The binder covered a patch of a toxin from Hyphomicrobiales made up of the end of a helix, neighbouring strands and an acidic loop. It was a nanobody, numbered here sequentially along its chain. All structures and binding outcomes were computed predictions, not measurements.

Target sequence: MDIRWSDEKNDLLKLKFGFGFERIIIALSDGKLLSDRHHVNEERYPHQRQLIIEIEAYAFVVPYVETEDGIFLKTFFPSRKATRDYLKGEAP

Starting nanobody: QVQLQESGGGLVQAGGSLRLSCAASGSSISGLWAGWYRQAPGKQREFVAISYRRITQYAGSVKGRFTISRDNAKNTVYLQMNSLEPEDTAVYYCNVLRDSTHYWGQGTQVTVSA

Modelled complex:
Amino acid sequence: MDIRWSDEKNDLLKLKFGFGFERIIIALSDGKLLSDRHHVNEERYPHQRQLIIEIEAYAFVVPYVETEDGIFLKTFFPSRKATRDYLKGEAP
Amino acid sequence: QVQLQESGGGLVQAGGSLRLSCAASGSSISGLWAGWYRQAPGKQREFVAISYRRITQYAGSVKGRFTISRDNAKNTVYLQMNSLEPEDTAVYYCNVLRDSTHYWGQGTQVTVSA
């Protein structure tokens, strides 16, 4: 059982953000899980869910799918809306 | 609306073991993130462990000594604490995440004497 991801995607995320999925694992181990919700487009992605994770006072959306023994993280991105909704970041 | 009740705390000598239980009611915790936090006097609440299905994650200070587990039939989450140290002394709180709301129990005191 584990949390897995694509190594190729992880390399791309590291180039883009300066960190990869490993930072999500650290955030989980720091108690920074804010939400676990259905994907906003349930019709197109009925089996995907989203973790909302706090990293350095900003919220990241982490789409994932369940596997037989764990979860597979698809990507992550910062969200202004999630930061506002969960962390009192910015007003709408 | 989830209600959580912790039990199993107490006084134990260093090196000893305790098993905490968190009974949930009002909703099934199967398929939900559930975990344990603790708060020592004068300190902020800190993360201990979290579980989702068969996924577990632990704070670095307890990894290898503590084990989180579940019994879905009893709607209960456990924390097995081995090799206890005085710095593990704290009130231990159960937490369940349902939708976007974290639910908390009232806590159970664990005291580890030298």
């Amino acid at each position: 059982m584990d949390i897995r991801w694509s190594d190729e995607k992880n390399d791309l995320l590291k180039l883009k953000f300066g960190f990869g999925f490993e930072r999500i694992i650290i955030a989980l181990s720091d108690g920074k899980l804010l939400s676990d919700r259905h994907h906003v487009n349930e019709e197109r992605y009925p089996h995907q869910r989203q973790l909302i994770i706090e990293i350095e006072a900003y919220a990241f959306v982490v789409p994932y799918v369940e596997t037989e023994d764990g979860i597979f993280l698809k990507t992550f991105f910062p969200s202004r809306k999630a930061t506002r909704d969960y962390l009192k970041g910015e007003a709408p | 609306q989830v209600q959580l009740q912790e039990s199993g705390g107490g006084l134990v000598q260093a090196g000893g073991s305790l098993r905490l239980s968190c009974a949930a009611s009002g909703s099934s915790i199967s398929g939900l993130w559930a975990g344990w936090y603790r708060q020592a006097p004068g300190k902020q609440r800190e993360f201990v462990a979290i579980s989702y299905r068969r996924i577990t994650q632990y704070a670095g200070s307890v990894k290898g000594r503590f084990t989180i587990s579940r019994d879905n039939a009893k709607n209960t989450v456990y924390l097995q604490m081995n090799s206890l140290e005085p710095e593990d002394t704290a009130v231990y709180y159960c937490n369940v995440l349902r939708d976007s709301t974290h639910y908390w129990g009232q806590g159970t005191q664990v005291t580890v004497s030298a």

At the start, the nanobody's Trp33 in CDR1 lay against the toxin's Leu28, Leu33, Asp36 and Leu51. CDR2 faced the acidic loop and Glu66 just before it, while CDR3 ran along the strand bearing the toxin's Ser35. Each variant was built on, and compared with, the best design so far, called the reference.

The first variant, Y52E+I55T, gave a large predicted loss. In CDR2, Tyr52 had hydrogen-bonded to target Glu66, and both it and Ile55 had rested on target Ile71. The variant could not be placed reliably on the toxin, perhaps because it put a negative charge beside Glu66 while giving up hydrophobic surface.

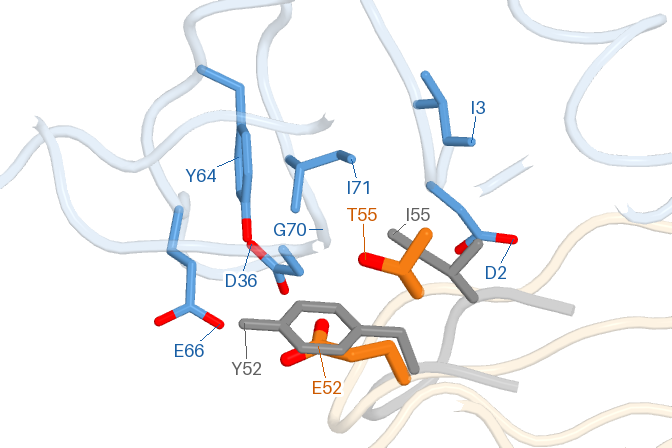
Y52E and I55T near target Ile3, Glu66 and Ile71, with old side chains gray, new ones orange and target residues blue. These views use one predicted model apiece and draw its polar contacts as dashes; the text counts only contacts that most of the models share.

With A59T+S100Y, the modelled interface deteriorated. CDR2 position 59 only grazed target Ser29 either way. In CDR3, Ser100 had hydrogen-bonded to target Ser35 and Tyr86, whereas tyrosine merely leaned on Tyr86, so the missing bonds were the likelier cause.

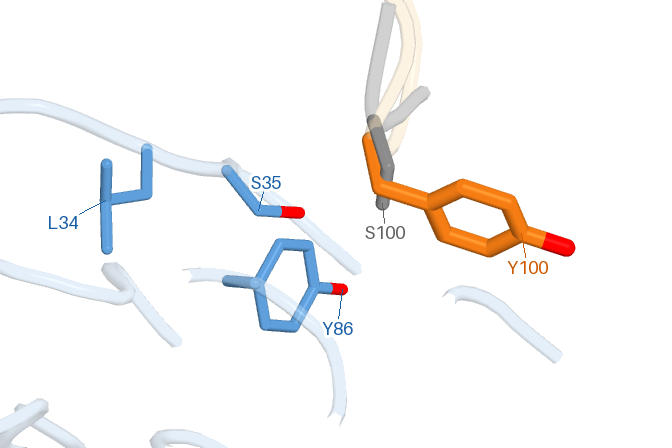
S100Y beside target Leu34, Ser35 and Tyr86.

R54K+D99E brought a predicted gain and became the reference. Lys54 kept the salt bridge to target Asp69, though not arginine's contacts with Met1 and Glu68. In CDR3, Glu99 retained a backbone hydrogen bond to target Ser35, added one to Asp36 and formed a salt bridge with Arg49. Glutamate's extra methylene plausibly supplied the reach, although neither edit was tested alone.

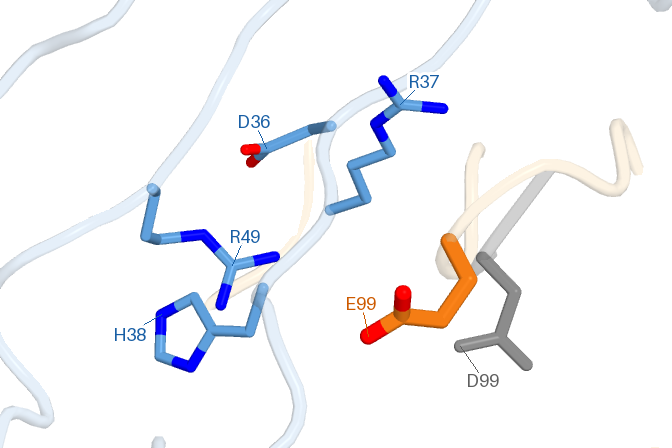
D99E with target Asp36, Arg37, His38 and Arg49.

K54R+S100Y made the modelled interface deteriorate sharply. Either basic residue at 54 paired with target Asp69, while Tyr100 again forfeited the hydrogen bonds to target Ser35 and Tyr86. The repeat suggested that a bulky ring suited this polar spot poorly, though the return to arginine may have contributed.

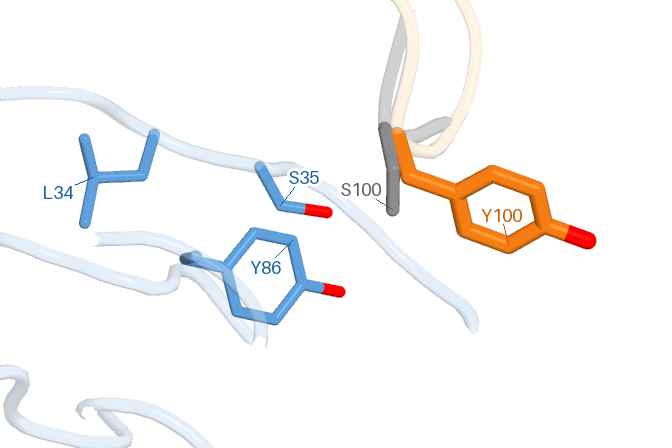
S100Y shown with target Leu34, Ser35 and Tyr86.

For G31N+R53K, the modelled interface improved, and both edits were carried forward. The nanobody's position 31, in CDR1, made no lasting contact before or after, and Lys53 in CDR2 formed the same salt bridge to target Glu66 as arginine had. These contacts did not explain the gain.

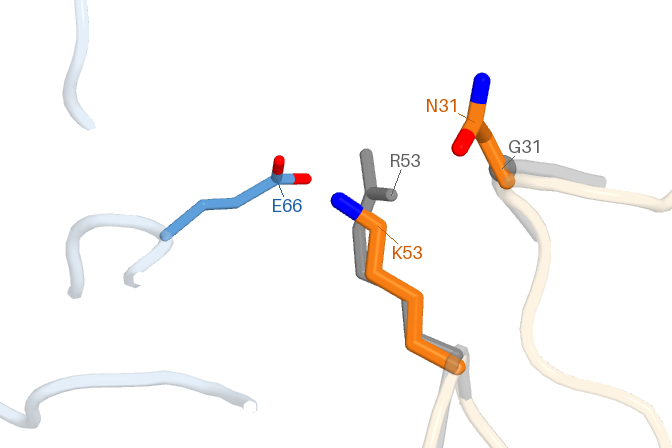
G31N and R53K, with target Glu66.

Y52F+S100D produced a predicted gain, making it the new reference. Phe52 gave up tyrosine's hydrogen bond to target Glu66 but packed against both Glu66 and Ile71, and neighbouring Lys53 picked up target Gly70. Asp100 preserved serine's bonds to target Ser35 and Tyr86. The hydroxyl at 52 thus appeared dispensable, with closer CDR2 packing a possible source of the gain.

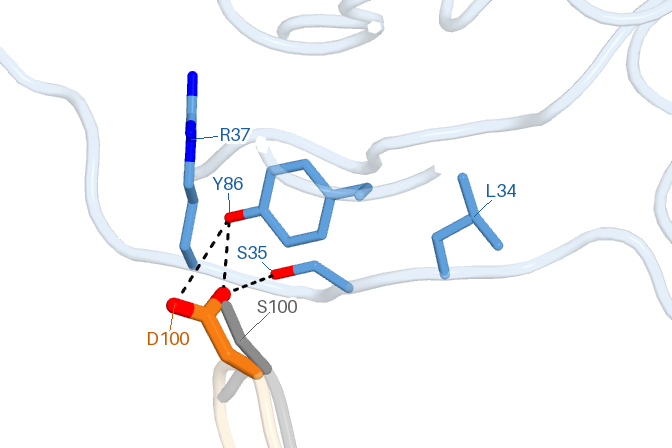
S100D among target Leu34, Ser35, Arg37 and Tyr86.

E99P+D100G led to a predicted loss. Pro99 touched target His38 but lacked the Arg49 salt bridge and both backbone hydrogen bonds; proline has neither a charge nor an amide hydrogen. Gly100 had no side chain to bond with target Ser35 or Tyr86. The nanobody's Trp33 also lost its hydrogen bond to target Asp36, and new contacts from its Asn31 and Leu97 apparently did not compensate.

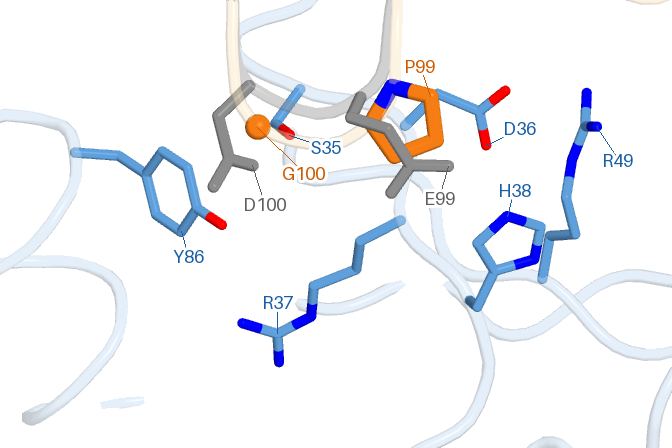
E99P and D100G near target Ser35, Asp36, His38, Arg49 and Tyr86.

Q57L+Y58W left the modelled interface about level, and the reference stood. Gln57 in CDR2 had packed on the target helix at Leu28 and Ser29 and hydrogen-bonded to Ser29; leucine kept only the Leu28 contact. Either ring at 58 just brushed Ser29. The hydrogen bond seemed to count for little.

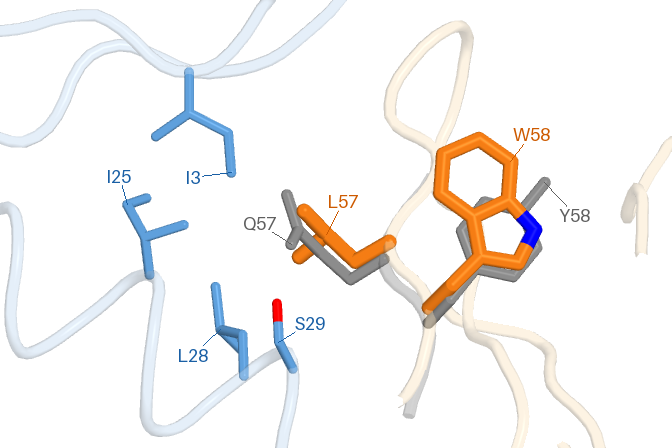
Q57L and Y58W facing target Ile25, Leu28 and Ser29.

A large predicted loss followed F52S+D100N. Asn100 reproduced aspartate's contacts, but Ser52 no longer held target Glu66 or Ile71. The nanobody's Trp33 also slipped off target Leu28 and Ile71. This pointed to the missing ring at 52, which may have supported the surrounding packing.

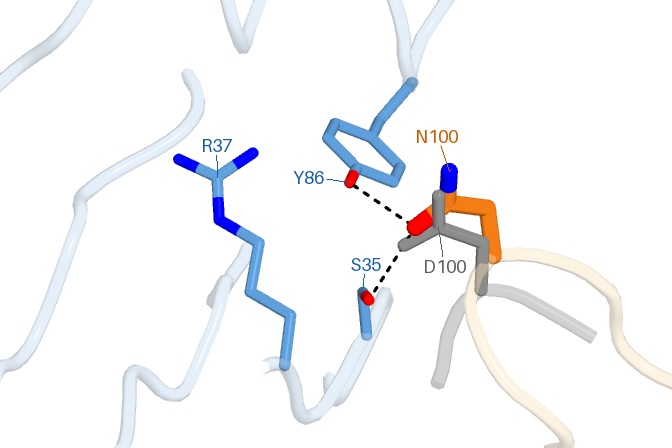
D100N next to target Ser35, Arg37 and Tyr86.

Q57I+D100S yielded neither a clear predicted gain nor a loss, and was not kept. Ile57 packed on target Leu28 and Ser29 without the hydrogen bond, and Trp33 lost touch with Leu28. Ser100 bonded to target Ser35 and Tyr86 just as aspartate had, suggesting that a charge at 100 was optional.

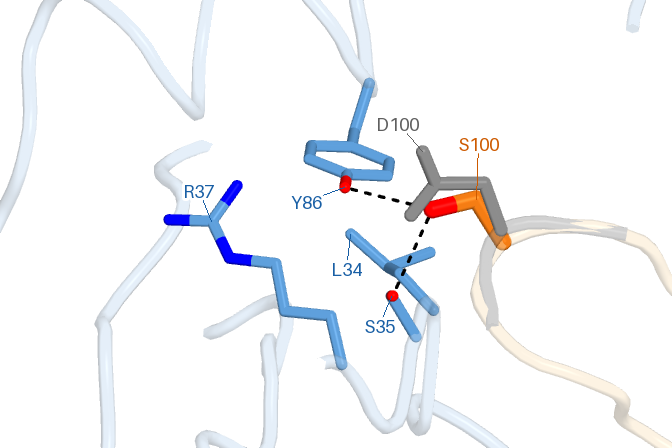
D100S with target Leu34, Ser35, Arg37 and Tyr86.

Under K53M+Y58G, the modelled interface deteriorated greatly. Lys53 had formed a salt bridge with target Glu66, bonded to the Thr67 backbone and packed on Asp69 and Gly70. Methionine, similar in length but uncharged, only skimmed this loop, and Phe52 and Lys54 lost contacts too. Position 58 stayed marginal, so the lost charge was the likelier culprit, though glycine may also have loosened CDR2.

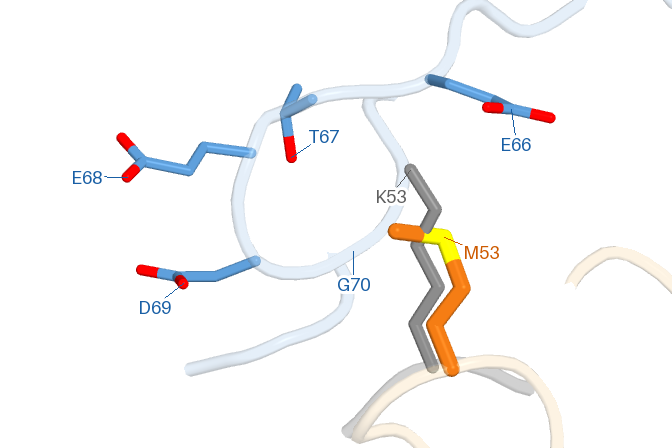
K53M against target residues Glu66 to Gly70.

I50A+L97I registered a predicted loss. Leu97 in CDR3 had spanned target Leu33, Leu34 and Ser35, whereas isoleucine, which branches nearer the backbone, reached only Leu33. Ala50 in CDR2 lost isoleucine's faint contacts with target Leu28 and Leu33, and Trp33 came away from target Leu51 and Ile71. Despite new contacts elsewhere, the hydrophobic centre seemed less well filled.

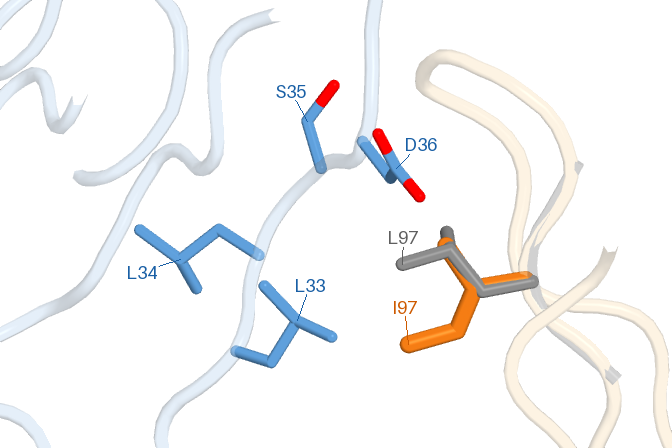
L97I over target Leu33, Leu34, Ser35 and Asp36.

The outcome of F52W+I55V was a large predicted loss. Both new residues kept their predecessors' partners: target Glu66 and Ile71 for position 52, and Asp2, Ile3, Gly70 and Ile71 for 55. However, Lys53 lost its hold on target Thr67 and Asp69, and Trp33 left target Leu28. A larger ring and a shorter aliphatic chain may have shifted CDR2, but the contacts only partly explained so steep a drop.

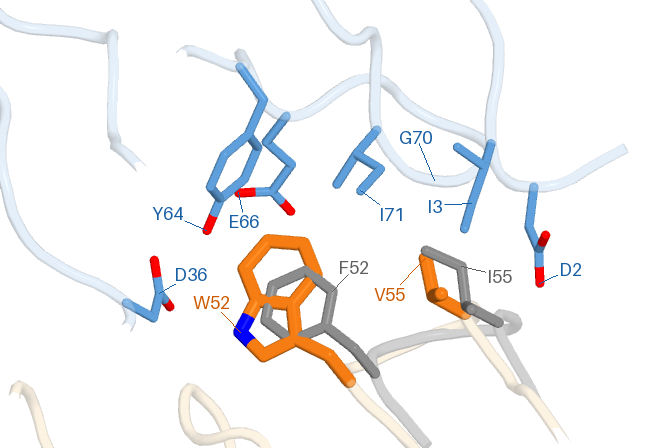
F52W and I55V near target Asp2, Ile3, Glu66, Gly70 and Ile71.

With W33K+I55V, the modelled interface deteriorated severely. Trp33 had packed on target Leu28, Leu33, Asp36, Leu51 and Ile71 and hydrogen-bonded to Asp36, while Ile55 had bridged the target's N-terminus and acidic loop. No dependable binding arrangement emerged. A flexible, charged lysine was probably a poor substitute for the broad indole, although Val55 had now featured in two large losses.

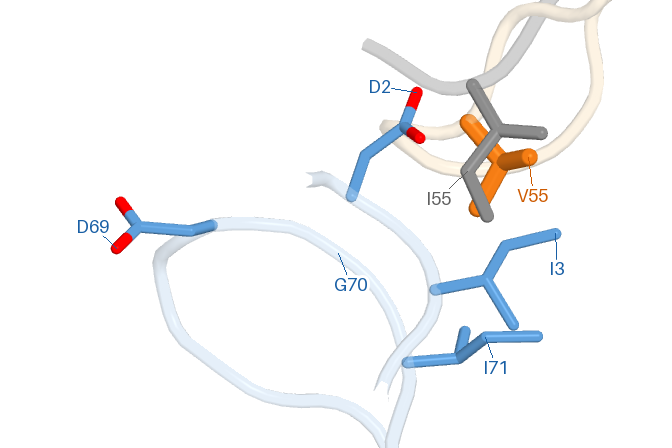
I55V beside target Asp2, Ile3, Asp69, Gly70 and Ile71.

K54T+H102V resulted in a large predicted loss. Lys54 had by now been packing on target Asp69, with a hydrogen bond between their backbones. Thr54 bonded to target Asp2 and the Asp69 backbone but lost that packing, and Lys53 lost its own against Asp69 and Gly70. In CDR3, Val102 could not replace histidine's hydrogen bond to the backbone of target Leu33. Either edit could have been responsible.

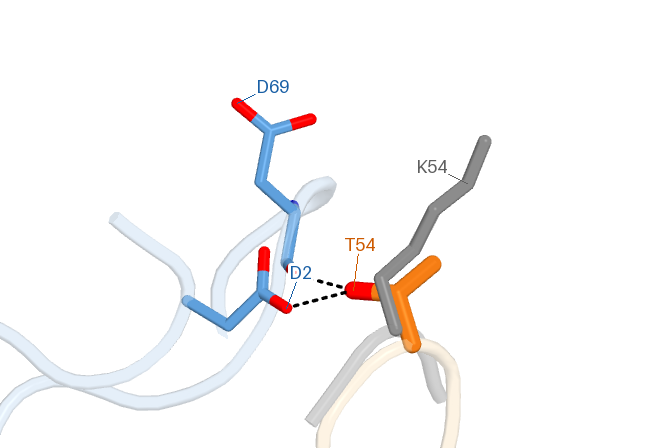
K54T with target Asp2 and Asp69.

D100E+H102Y left the modelled interface essentially unchanged, so the reference remained. Tyr102 maintained the hydrogen bond to the backbone of target Leu33. Glu100 still bonded to target Tyr86, engaged Ser35 through its own backbone and packed on Arg37, while Glu99 lost its backbone bonds to target Ser35 and Asp36. The contacts appeared to be redistributed with no net benefit.

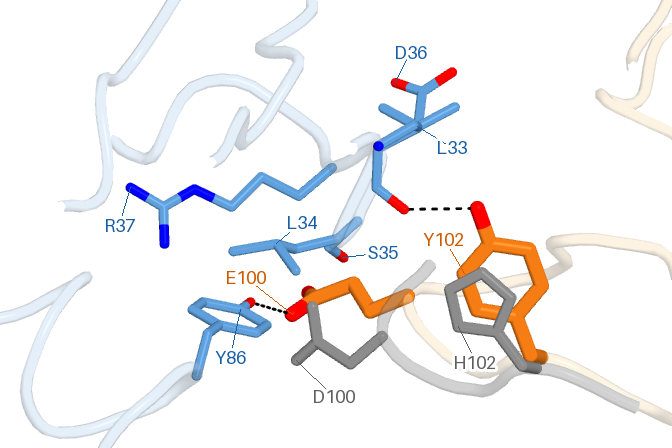
D100E and H102Y along target Leu33 to Arg37, with Tyr86.

The best design overall carried G31N+Y52F+R53K+R54K+D99E+S100D. It showed a large predicted gain over the start, with a confidently modelled interface.

Final nanobody: QVQLQESGGGLVQAGGSLRLSCAASGSSISNLWAGWYRQAPGKQREFVAISFKKITQYAGSVKGRFTISRDNAKNTVYLQMNSLEPEDTAVYYCNVLREDTHYWGQGTQVTVSA

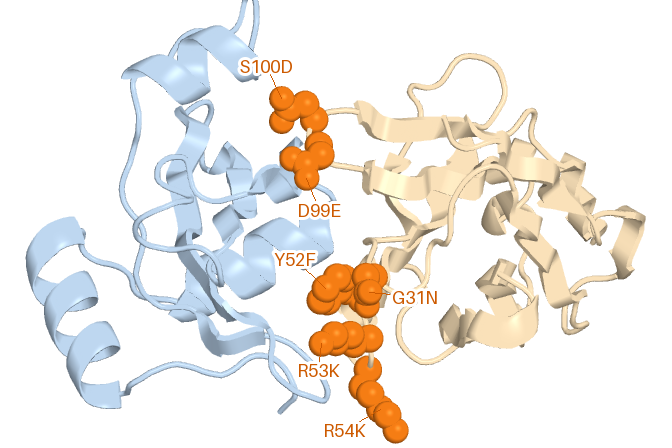
The final complex, with the target pale blue, the binder pale orange and side chains that differ from the start as orange spheres.

Because edits came in pairs, the preferences at single positions were inferences. The predictions favored a hydrophobic centre, with the nanobody's Trp33, Phe52, Ile55 and Leu97 covering target Ile3, Leu28, Leu33, Leu51 and Ile71, and its framework Phe47 resting on target Ser29 to Gly31. Toward target Glu66 and Asp69, they favored lysines at 53 and 54. In CDR3 they favored a glutamate at 99 reaching target Arg49, a polar residue such as aspartate, serine or glutamate at 100 bonding to target Ser35 and Tyr86, and histidine or tyrosine at 102 bonding to the target's Leu33 backbone. Position 57 tolerated aliphatic replacements.

The predictions disfavored variants that removed the rings at 33 or 52, enlarged the ring at 52, shortened Ile55, trimmed or reshaped the side chains at 50 and 97, neutralised 53 or 54, or placed proline at 99, tyrosine or glycine at 100, or valine at 102.